# Shaping an antibody Fv against a head-tail adaptor protein

The target is a head-tail adaptor protein from Coriobacteriia.

Target sequence: MRSSEYRDRFALVQTAYEVDEWGEQKPVESTVYEGYCKAVNLSGTEFWSAFEQKMESTMKFYCRWSRALEHLDTTKTKLVWRGREFDILSIDNIESRNFDCTIRAKAVE

Starting Fv, numbered sequentially along each chain: VH: EVQLVQSGAEVKKPGESLKISCKGSGYNINLGDISWVRQMPGKGLEWMGFINPHESFINYAPSFQGQVTISADKSISTAYLQWSSLKASDTAMYYCARQALIGLYWVFDSWGQGTLVTVSS VL: DIQMTQSPSSLSASVGDRVTITCRASQSIDKYLAWYQQKPGKAPKLLIYAASTLQSGVPSRFSGSGSGTDFTLTISSLQPEDFATYYCQQYLGVTDTFGQGTKVEIK

Co-folded model of the target and the binder:
């Protein structure tokens, strides 16, 4: 059962900018999605490929597909997991009979 | 500003069914989990399980799996805790609580006022 | 299942005393531990999360420490309003477990 494998929480948080009363742009963060996942480290050739590109802190987050992930602007979205922020590298909507997906994200320093 | 309002106290007999409620307001109902927590008279807090109404995701503590039913109606921002056949040992205070992202961590930031359930012959 | 063992089960202390309550997890929970205060007839109130982060509005006399399996809640100078029962809670992943509670009584 895929749901029994999802033992962690994650959130997708977007930063938008609002103009304040002084005309300055200020960042506003909002949570746009909360889900459940299995988080794993890269291994094997995938790890070494990421290491060569200085992306060795990349992790994979297996989760269920959700419409909230469709058309998400990943350049403005961070993944939050276990007190850490991650930059989203890809969201692979790998077709399967269980409608699962994989989010690859790199830890923010 | 976040509020969880629970249904009123219940006095029941063994074998009866019961469904108690927890209505939330002041937050985005598409976010956060609602947990149920039992506190038997004079005893500590026991986590029973949670529901995420948006994702229809439910997880029970092992000792409560099959003993109660947790459900939700997203359209009215309400979570439910339900028994098909109450026992005297179900006499307790029942709290609902919201687990939500605060900063980078998932915490119980809001609690309902509690629903006292008394089951006696 | 992660078991949380809290000690002591109760204690009596005077106003101004330093009070220490401990909580042990049966396996590592990193920093995913919260502390709650519950007064009679009231719902629990969050004091500390992430083992040591003070919740907004909570007096600075409360502090938390620890990681892994051993955690401590400290009240540096006990006040009359601090008599209550205190609970630790692990929240690693999608399951939660409370400790048994520590009742703090003021002499």
């Amino acid at each position: 059962m895929r749901s029994s494998e999802y033992r962690d929480r994650f959130a997708l948080v977007q930063t938008a900018y609002e103009v304040d009363e002084w005309g300055e742009q200020k960042p506003v963060e909002s949570t746009v999605y909360e889900g459940y996942c299995k988080a794993v480290n890269l291994s094997g050739t995938e790890f070494w490929s990421a290491f060569e590109q200085k992306m060795e802190s990349t992790m994979k987050f297996y989760c269920r597909w959700s419409r909230a992930l469709e058309h998400l602007d990943t350049t403005k979205t961070k993944l939050v997991w276990r007190g850490r922020e991650f930059d989203i590298l890809s969201i692979d909507n790998i077709e399967s009979r269980n409608f699962d997906c994989t989010i690859r994200a790199k830890a923010v320093e | 500003e976040v509020q969880l309002v629970q249904s009123g106290a219940e006095v029941k007999k063994p074998g009866e069914s019961l469904k108690i409620s927890c209505k939330g307001s002041g937050y985005n109902i598409n976010l956060g989990d609602i947990s149920w927590v039992r506190q038997m008279p004079g005893k500590g807090l026991e986590w029973m399980g949670f529901i995420n109404p948006h994702e229809s995701f439910i997880n029970y503590a092992p000792s409560f799996q099959g003993q109660v039913t947790i459900s939700a109606d997203k359209s009215i921002s309400t979570a439910y805790l339900q028994w098909s056949s109450l026992k005297a040992s179900d006499t307790a205070m029942y709290y609902c609580a919201r687990q939500a992202l605060i900063g980078l961590y998932w915490v119980f930031d809001s609690w309902g006022q509690g629903t006292l359930v008394t089951v006696s012959s | 299942d992660i078991q949380m063992t809290q000690s002591p089960s109760s204690l009596s202390a005077s106003v101004g005393d330093r009070v220490t309550i401990t909580c042990r997890a049966s396996q590592s929970i990193d920093k995913y531990l919260a502390w709650y205060q519950q007064k009679p007839g009231k719902a629990p109130k969050l004091l500390i999360y992430a083992a040591s982060t003070l919740q907004s509005g909570v007096p600075s006399r409360f502090s938390g420490s620890g990681s892994g399996t051993d955690f401590t809640l400290t009240i540096s100078s006990l006040q009359p309003e601090d008599f209550a029962t205190y609970y630790c809670q692990q929240y690693l992943g999608v399951t939660d477990t409370f400790g048994q509670g520590t009742k703090v009584e003021i002499k």

Nothing here is measured: all structures and effects on binding are a model's predictions.

## The heavy-chain loops around target Arg9, Tyr36 and Gly83

Round 1 makes H:Tyr105→Ser and H:Trp106→Tyr in CDR-H3 (H: and L: mark the binder's heavy and light chains; target residues have no prefix). Versus the template, meaning the best design so far and here the starting Fv, the variant is predicted to bind worse.

H:Tyr105 rests on Gly83, whereas serine makes no lasting contact. H:Trp106 covers Arg9, Phe10, Ala11 and Glu34. The smaller tyrosine still lies against Arg9 and Glu34, but meets Phe10 and Ala11 through hydrogen bonds to their backbone. Nearby, H:Leu104 loses Glu85. The new bonds apparently fail to repay the lost packing, although either substitution could be responsible.

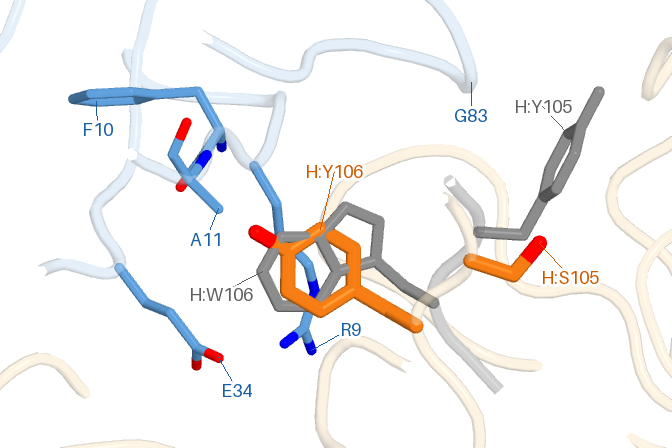
H:Tyr105→Ser and H:Trp106→Tyr beside Arg9, Phe10, Ala11, Glu34 and Gly83, with old side chains gray, new ones orange and target residues blue. Only one of the repeated predictions is pictured each time, with dashes for its possible hydrogen bonds; some don't hold up in repeat predictions, and the text doesn't count them.

Round 2 combines H:Asp33→Val in CDR-H1 with H:Tyr105→Asp. Against the template, the pair is predicted to leave the Fv a far poorer binder.

H:Asp33 forms a salt bridge with Arg9 and a hydrogen bond with Tyr36, and a valine side chain can do neither. Aspartate at H:105 also removes the ring that covers Gly83. Losing the salt bridge is a plausible cause, but the substitutions come together, and the model cannot place this variant on the target reliably enough to show new contacts.

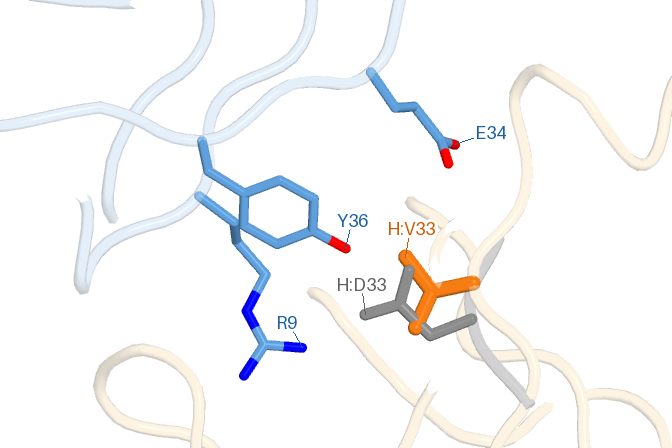
H:Asp33→Val with target Arg9, Glu34 and Tyr36.

Round 3 pairs H:Leu104→Val in CDR-H3 with L:Gly93→Leu in CDR-L3. Per the model, this probably lowers affinity relative to the template.

Valine keeps the packing on Val80 and Gly83 and the main-chain hydrogen bond with Gly83, but falls short of Glu85. L:Leu93 retains the backbone hydrogen bond to Arg9 and adds contact with Arg7. Elsewhere, H:Asp33 settles against Tyr36 and L:Val94 against Arg9, while H:Glu55 loses both its hydrogen bond and its packing with Tyr33. The losses seem to outweigh the gains, a reminder to look beyond the substituted positions.

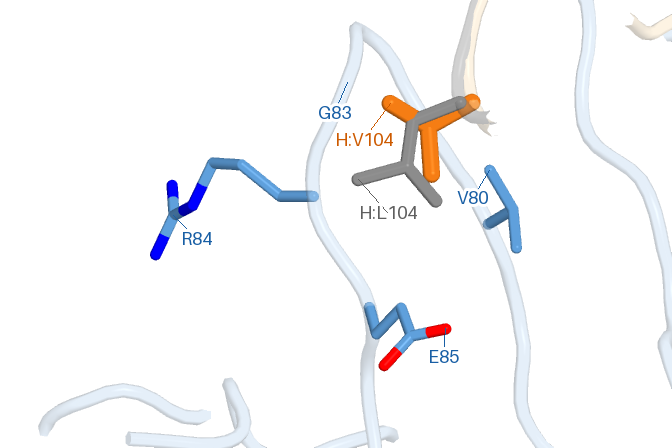
H:Leu104→Val with target Val80, Gly83, Arg84 and Glu85.

Round 4 makes H:Phe57→Met in CDR-H2. Set side by side, variant and template are expected to bind about the same.

Methionine lies against Tyr36 as phenylalanine does, and H:Trp106 picks up a hydrogen bond to Glu34 with no evident net benefit. A flexible hydrophobic chain seems able to stand in for the ring here. The starting Fv remains the template.

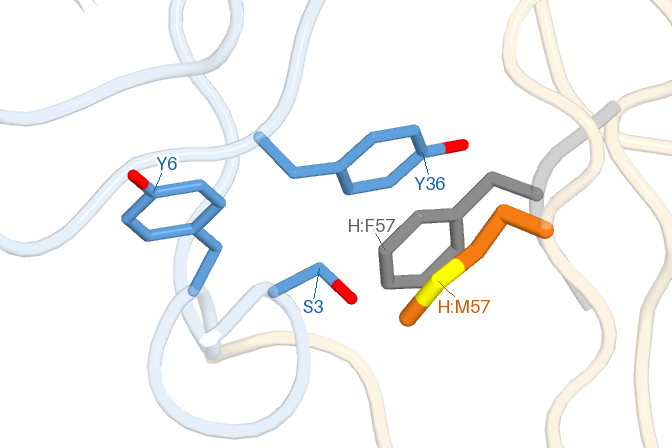
H:Phe57→Met with target Ser3, Tyr6 and Tyr36.

## Where CDR-H3 and CDR-L3 meet the Arg9 strand

Round 5 introduces H:Pro53→Ala in CDR-H2 and H:Gln99→Arg in CDR-H3. Versus the template, the variant is predicted to bind better, and both substitutions are carried forward.

Neither proline nor alanine at H:53 has a stable contact with the target. H:Gln99 hydrogen-bonds to Arg9 and packs against it. Arginine keeps the packing, gives up the bond and sets one positive charge near another, so the contacts do not explain the gain. Arginines can stack, especially with a carboxylate such as H:Asp33 nearby, and removing a proline may relax a loop, but both ideas are conjecture.

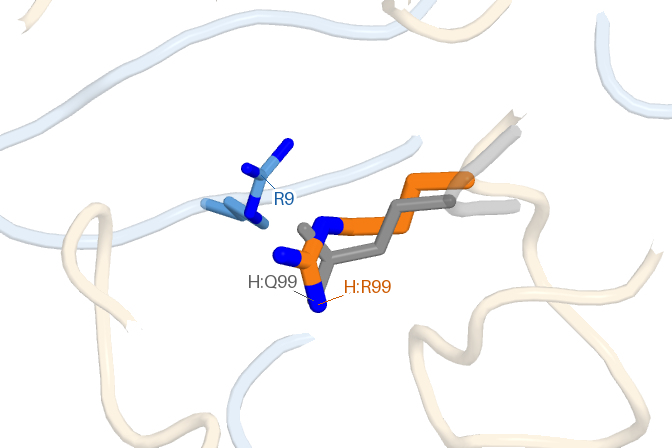
H:Gln99→Arg with target Arg9.

Round 6 makes L:Gly93→Asn. Against the new template, it is predicted to leave binding essentially unchanged, and it is not kept.

The hydrogen bond from L:93 to Arg9 uses the binder's backbone, and asparagine preserves it. This suggests that the loop does not strictly need glycine's flexibility to present that bond.

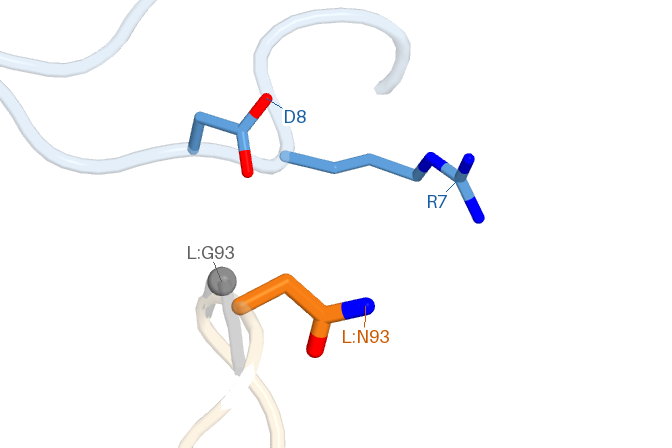
L:Gly93→Asn with target Arg7 and Asp8.

Round 7 makes H:Arg99→Asn. According to the model, this probably lowers affinity for the target.

Arginine lies along Arg9, while the shorter asparagine only grazes it. Since removing the like charge brings no net gain, reach and packing appear to matter more here than repulsion. This supports arginine over asparagine, but it does not tell us how the gain in round 5 divides between H:53 and H:99.

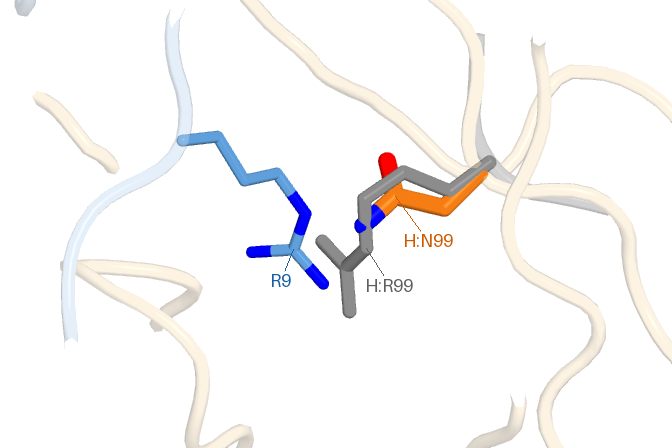
H:Arg99→Asn with target Arg9.

Round 8 combines H:Leu101→Lys and H:Tyr105→Asp in CDR-H3. Comparing the variant with the template, the variant is expected to bind more weakly.

H:Leu101 only skims Ala11, Val13, Thr31, Glu34 and Val80, and lysine makes firmer contact with Ala11 and Val80. Aspartate, however, gives up the tyrosine's hold on Gly83. H:Leu104 also loses Glu85 and L:Gly93 its bond to Arg9, although H:Phe57 gains Ser3. The cost may come from the missing ring, from a charge beside nonpolar residues, or from both.

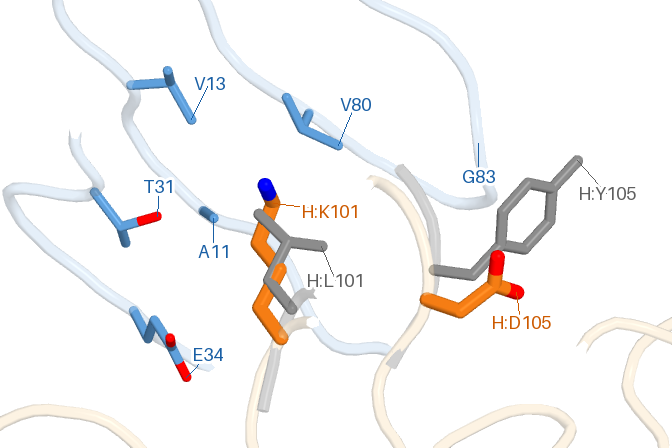
H:Leu101→Lys and H:Tyr105→Asp with target Ala11, Val13, Thr31, Glu34, Val80 and Gly83.

## CDR-L3 and CDR-H2

Round 9 makes L:Leu92→Ile in CDR-L3. Versus the template, the variant is predicted to bind about equally well, so leucine stays.

Both isomers rest against Arg82, and H:Phe57 gains contact with Ser3. The aliphatic stem of an arginine is a reasonable partner for a hydrophobic side chain, and the position of the branch seems to matter little here.

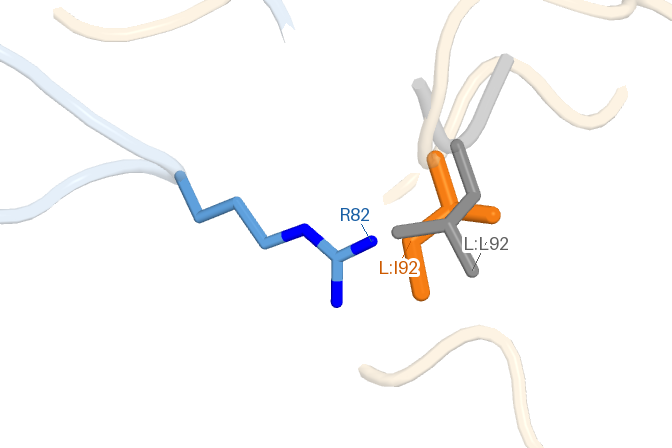
L:Leu92→Ile with target Arg82.

Round 10 makes H:Ser56→Asn in CDR-H2. Against the template, it is predicted to leave the Fv much the same binder, and it is not adopted.

Serine and asparagine each make only glancing contact with Arg64. Exchanging small polar residues at the rim presumably offers little to gain or lose.

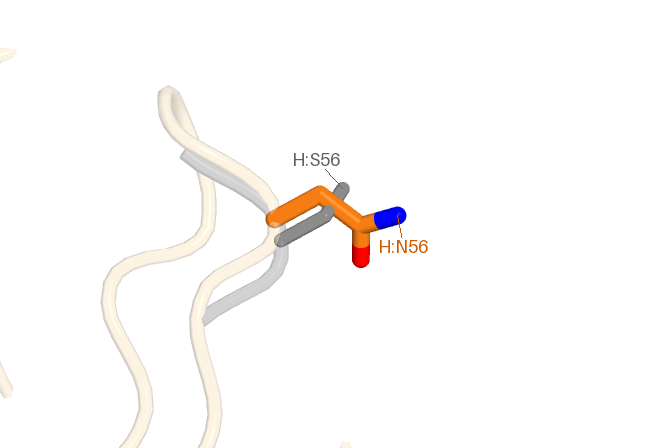
H:Ser56→Asn, with no target residue near enough to be drawn.

Round 11 pairs H:Phe57→Trp with L:Val94→Gln in CDR-L3. Per the model, the pair probably lowers affinity by a large margin.

L:Val94 makes a main-chain hydrogen bond with Arg7 and nestles against Arg7, Asp8 and Tyr36. Glutamine still touches Arg7 and bonds to its backbone, but the main-chain pairing and the contacts with Asp8 and Tyr36 disappear. H:Trp57 keeps Tyr36 and also reaches Arg7. In CDR-H1, H:Leu31 loses Thr31 and Glu34, and H:Gly32 loses its backbone bond to Glu34. The larger side chains may crowd the same patch and shift the whole Fv, though their effects cannot be separated.

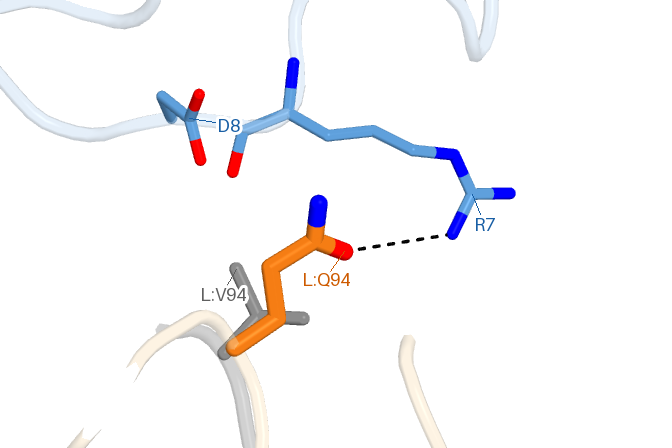
L:Val94→Gln with target Arg7 and Asp8, the old binder superimposed on the new pose.

## CDR-H1 and the light-chain loops

Round 12 combines H:Leu31→Ile in CDR-H1 with L:Gly93→Ile. Between variant and template, the variant is the weaker predicted binder.

H:Leu31 spans Thr31, Tyr33 and Glu34, of which isoleucine keeps only Glu34. L:Ile93 loses the backbone bond to Arg9 and merely brushes its target neighbours, while L:Val94 gains contact with Arg9. Isoleucine branches close to the backbone, which may limit its reach at H:31 or distort the loop at L:93.

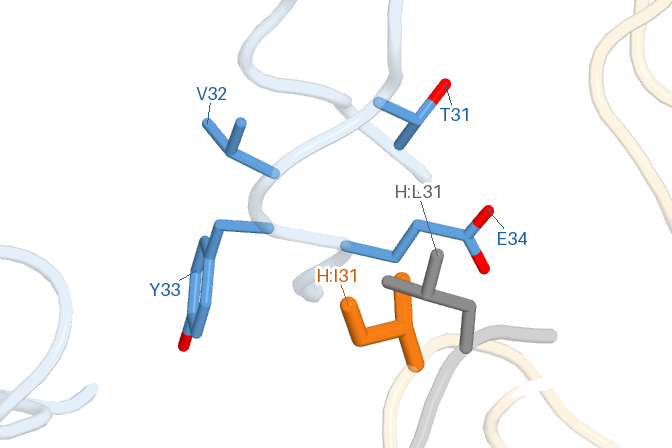
H:Leu31→Ile with target Thr31, Val32, Tyr33 and Glu34.

Round 13 makes L:Val94→Lys. Versus the template, the variant is predicted to bind far worse.

The model finds no dependable arrangement of this complex, so we can reason only from valine's snug fit against Arg7, Asp8 and Tyr36. Lysine is longer and would bring positive charge near Arg7 and Arg9. Neutral glutamine also appears in a much poorer variant, so shape may matter as well as charge. Here the loss belongs to L:94 alone.

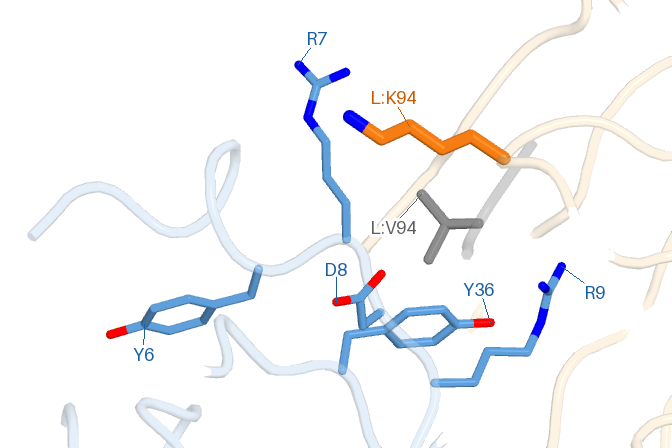
L:Val94→Lys with target Tyr6, Arg7, Asp8, Arg9 and Tyr36.

Round 14 makes H:Leu31→His. Against the template, it is predicted to leave binding about where it is, and leucine is retained.

Histidine keeps Glu34 and trades the packing on Thr31 and Tyr33 for contact with Val32 and a hydrogen bond to the Thr31 backbone. The exchange appears even, suggesting that this strand accepts a polar ring as readily as leucine.

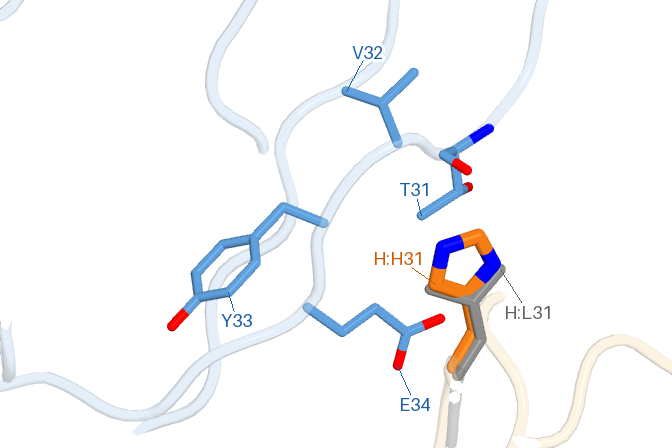
H:Leu31→His with target Thr31, Val32, Tyr33 and Glu34.

Round 15 makes L:Tyr32→Leu in CDR-L1. Per the model, this probably boosts affinity for the target, and the variant becomes the template.

Tyrosine lies against Arg82 and hydrogen-bonds to the backbone of Arg82 and Gly83. Leucine keeps only the packing, so the contacts alone do not account for the improvement. The hydroxyl's bonds may scarcely repay the cost of shedding water, or a smaller side chain may let the surfaces settle more comfortably.

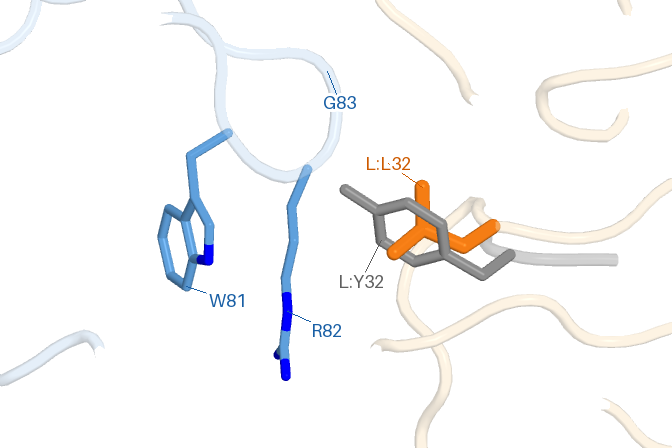
L:Tyr32→Leu with target Trp81, Arg82 and Gly83.

## The interface as a whole

The best design carries H:Pro53→Ala, H:Gln99→Arg and L:Tyr32→Leu. It is predicted to bind far better than the starting Fv, with moderate confidence in the modelled interface.

Its sequence: VH: EVQLVQSGAEVKKPGESLKISCKGSGYNINLGDISWVRQMPGKGLEWMGFINAHESFINYAPSFQGQVTISADKSISTAYLQWSSLKASDTAMYYCARRALIGLYWVFDSWGQGTLVTVSS VL: DIQMTQSPSSLSASVGDRVTITCRASQSIDKLLAWYQQKPGKAPKLLIYAASTLQSGVPSRFSGSGSGTDFTLTISSLQPEDFATYYCQQYLGVTDTFGQGTKVEIK

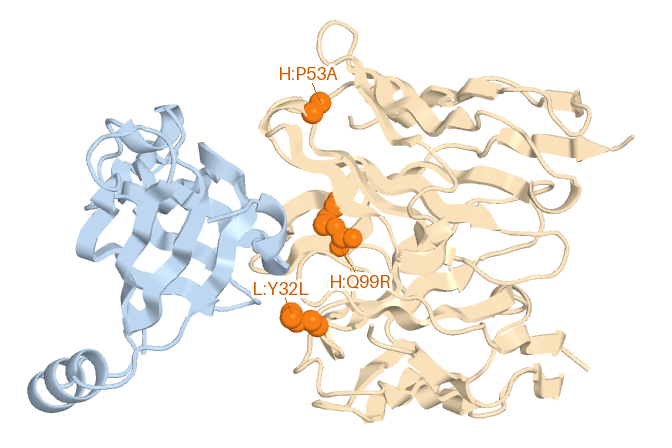
The whole final complex, with the target pale blue, the binder pale orange and the side chains that differ from the start as orange spheres.

The predictions favor a binder that surrounds Arg9 and Tyr36. Around Arg9, that means acidic H:Asp33, broad aromatic H:Trp106 and a long side chain at H:99, where arginine outperforms asparagine. Tyr36 is met by H:Phe50, H:Asn52, H:Glu55 and either phenylalanine or methionine at H:57. The clearest single preference is for compact valine over lysine at L:94, whose backbone pairs with Arg7.

Around Arg82 and Gly83, they favor hydrophobic packing: leucine at L:32 and H:104, leucine or isoleucine at L:92, and tyrosine at H:105. There is latitude for histidine at H:31 and for asparagine at H:56 or L:93.

The predictions argue directly against lysine at L:94 and asparagine at H:99. More tentatively, because the evidence comes from paired substitutions, they discourage removing the H:33 carboxylate, shrinking H:104 to H:106, putting lysine at H:101 or isoleucine at H:31, enlarging H:57 and L:94 together, and placing branched hydrophobic residues at L:93.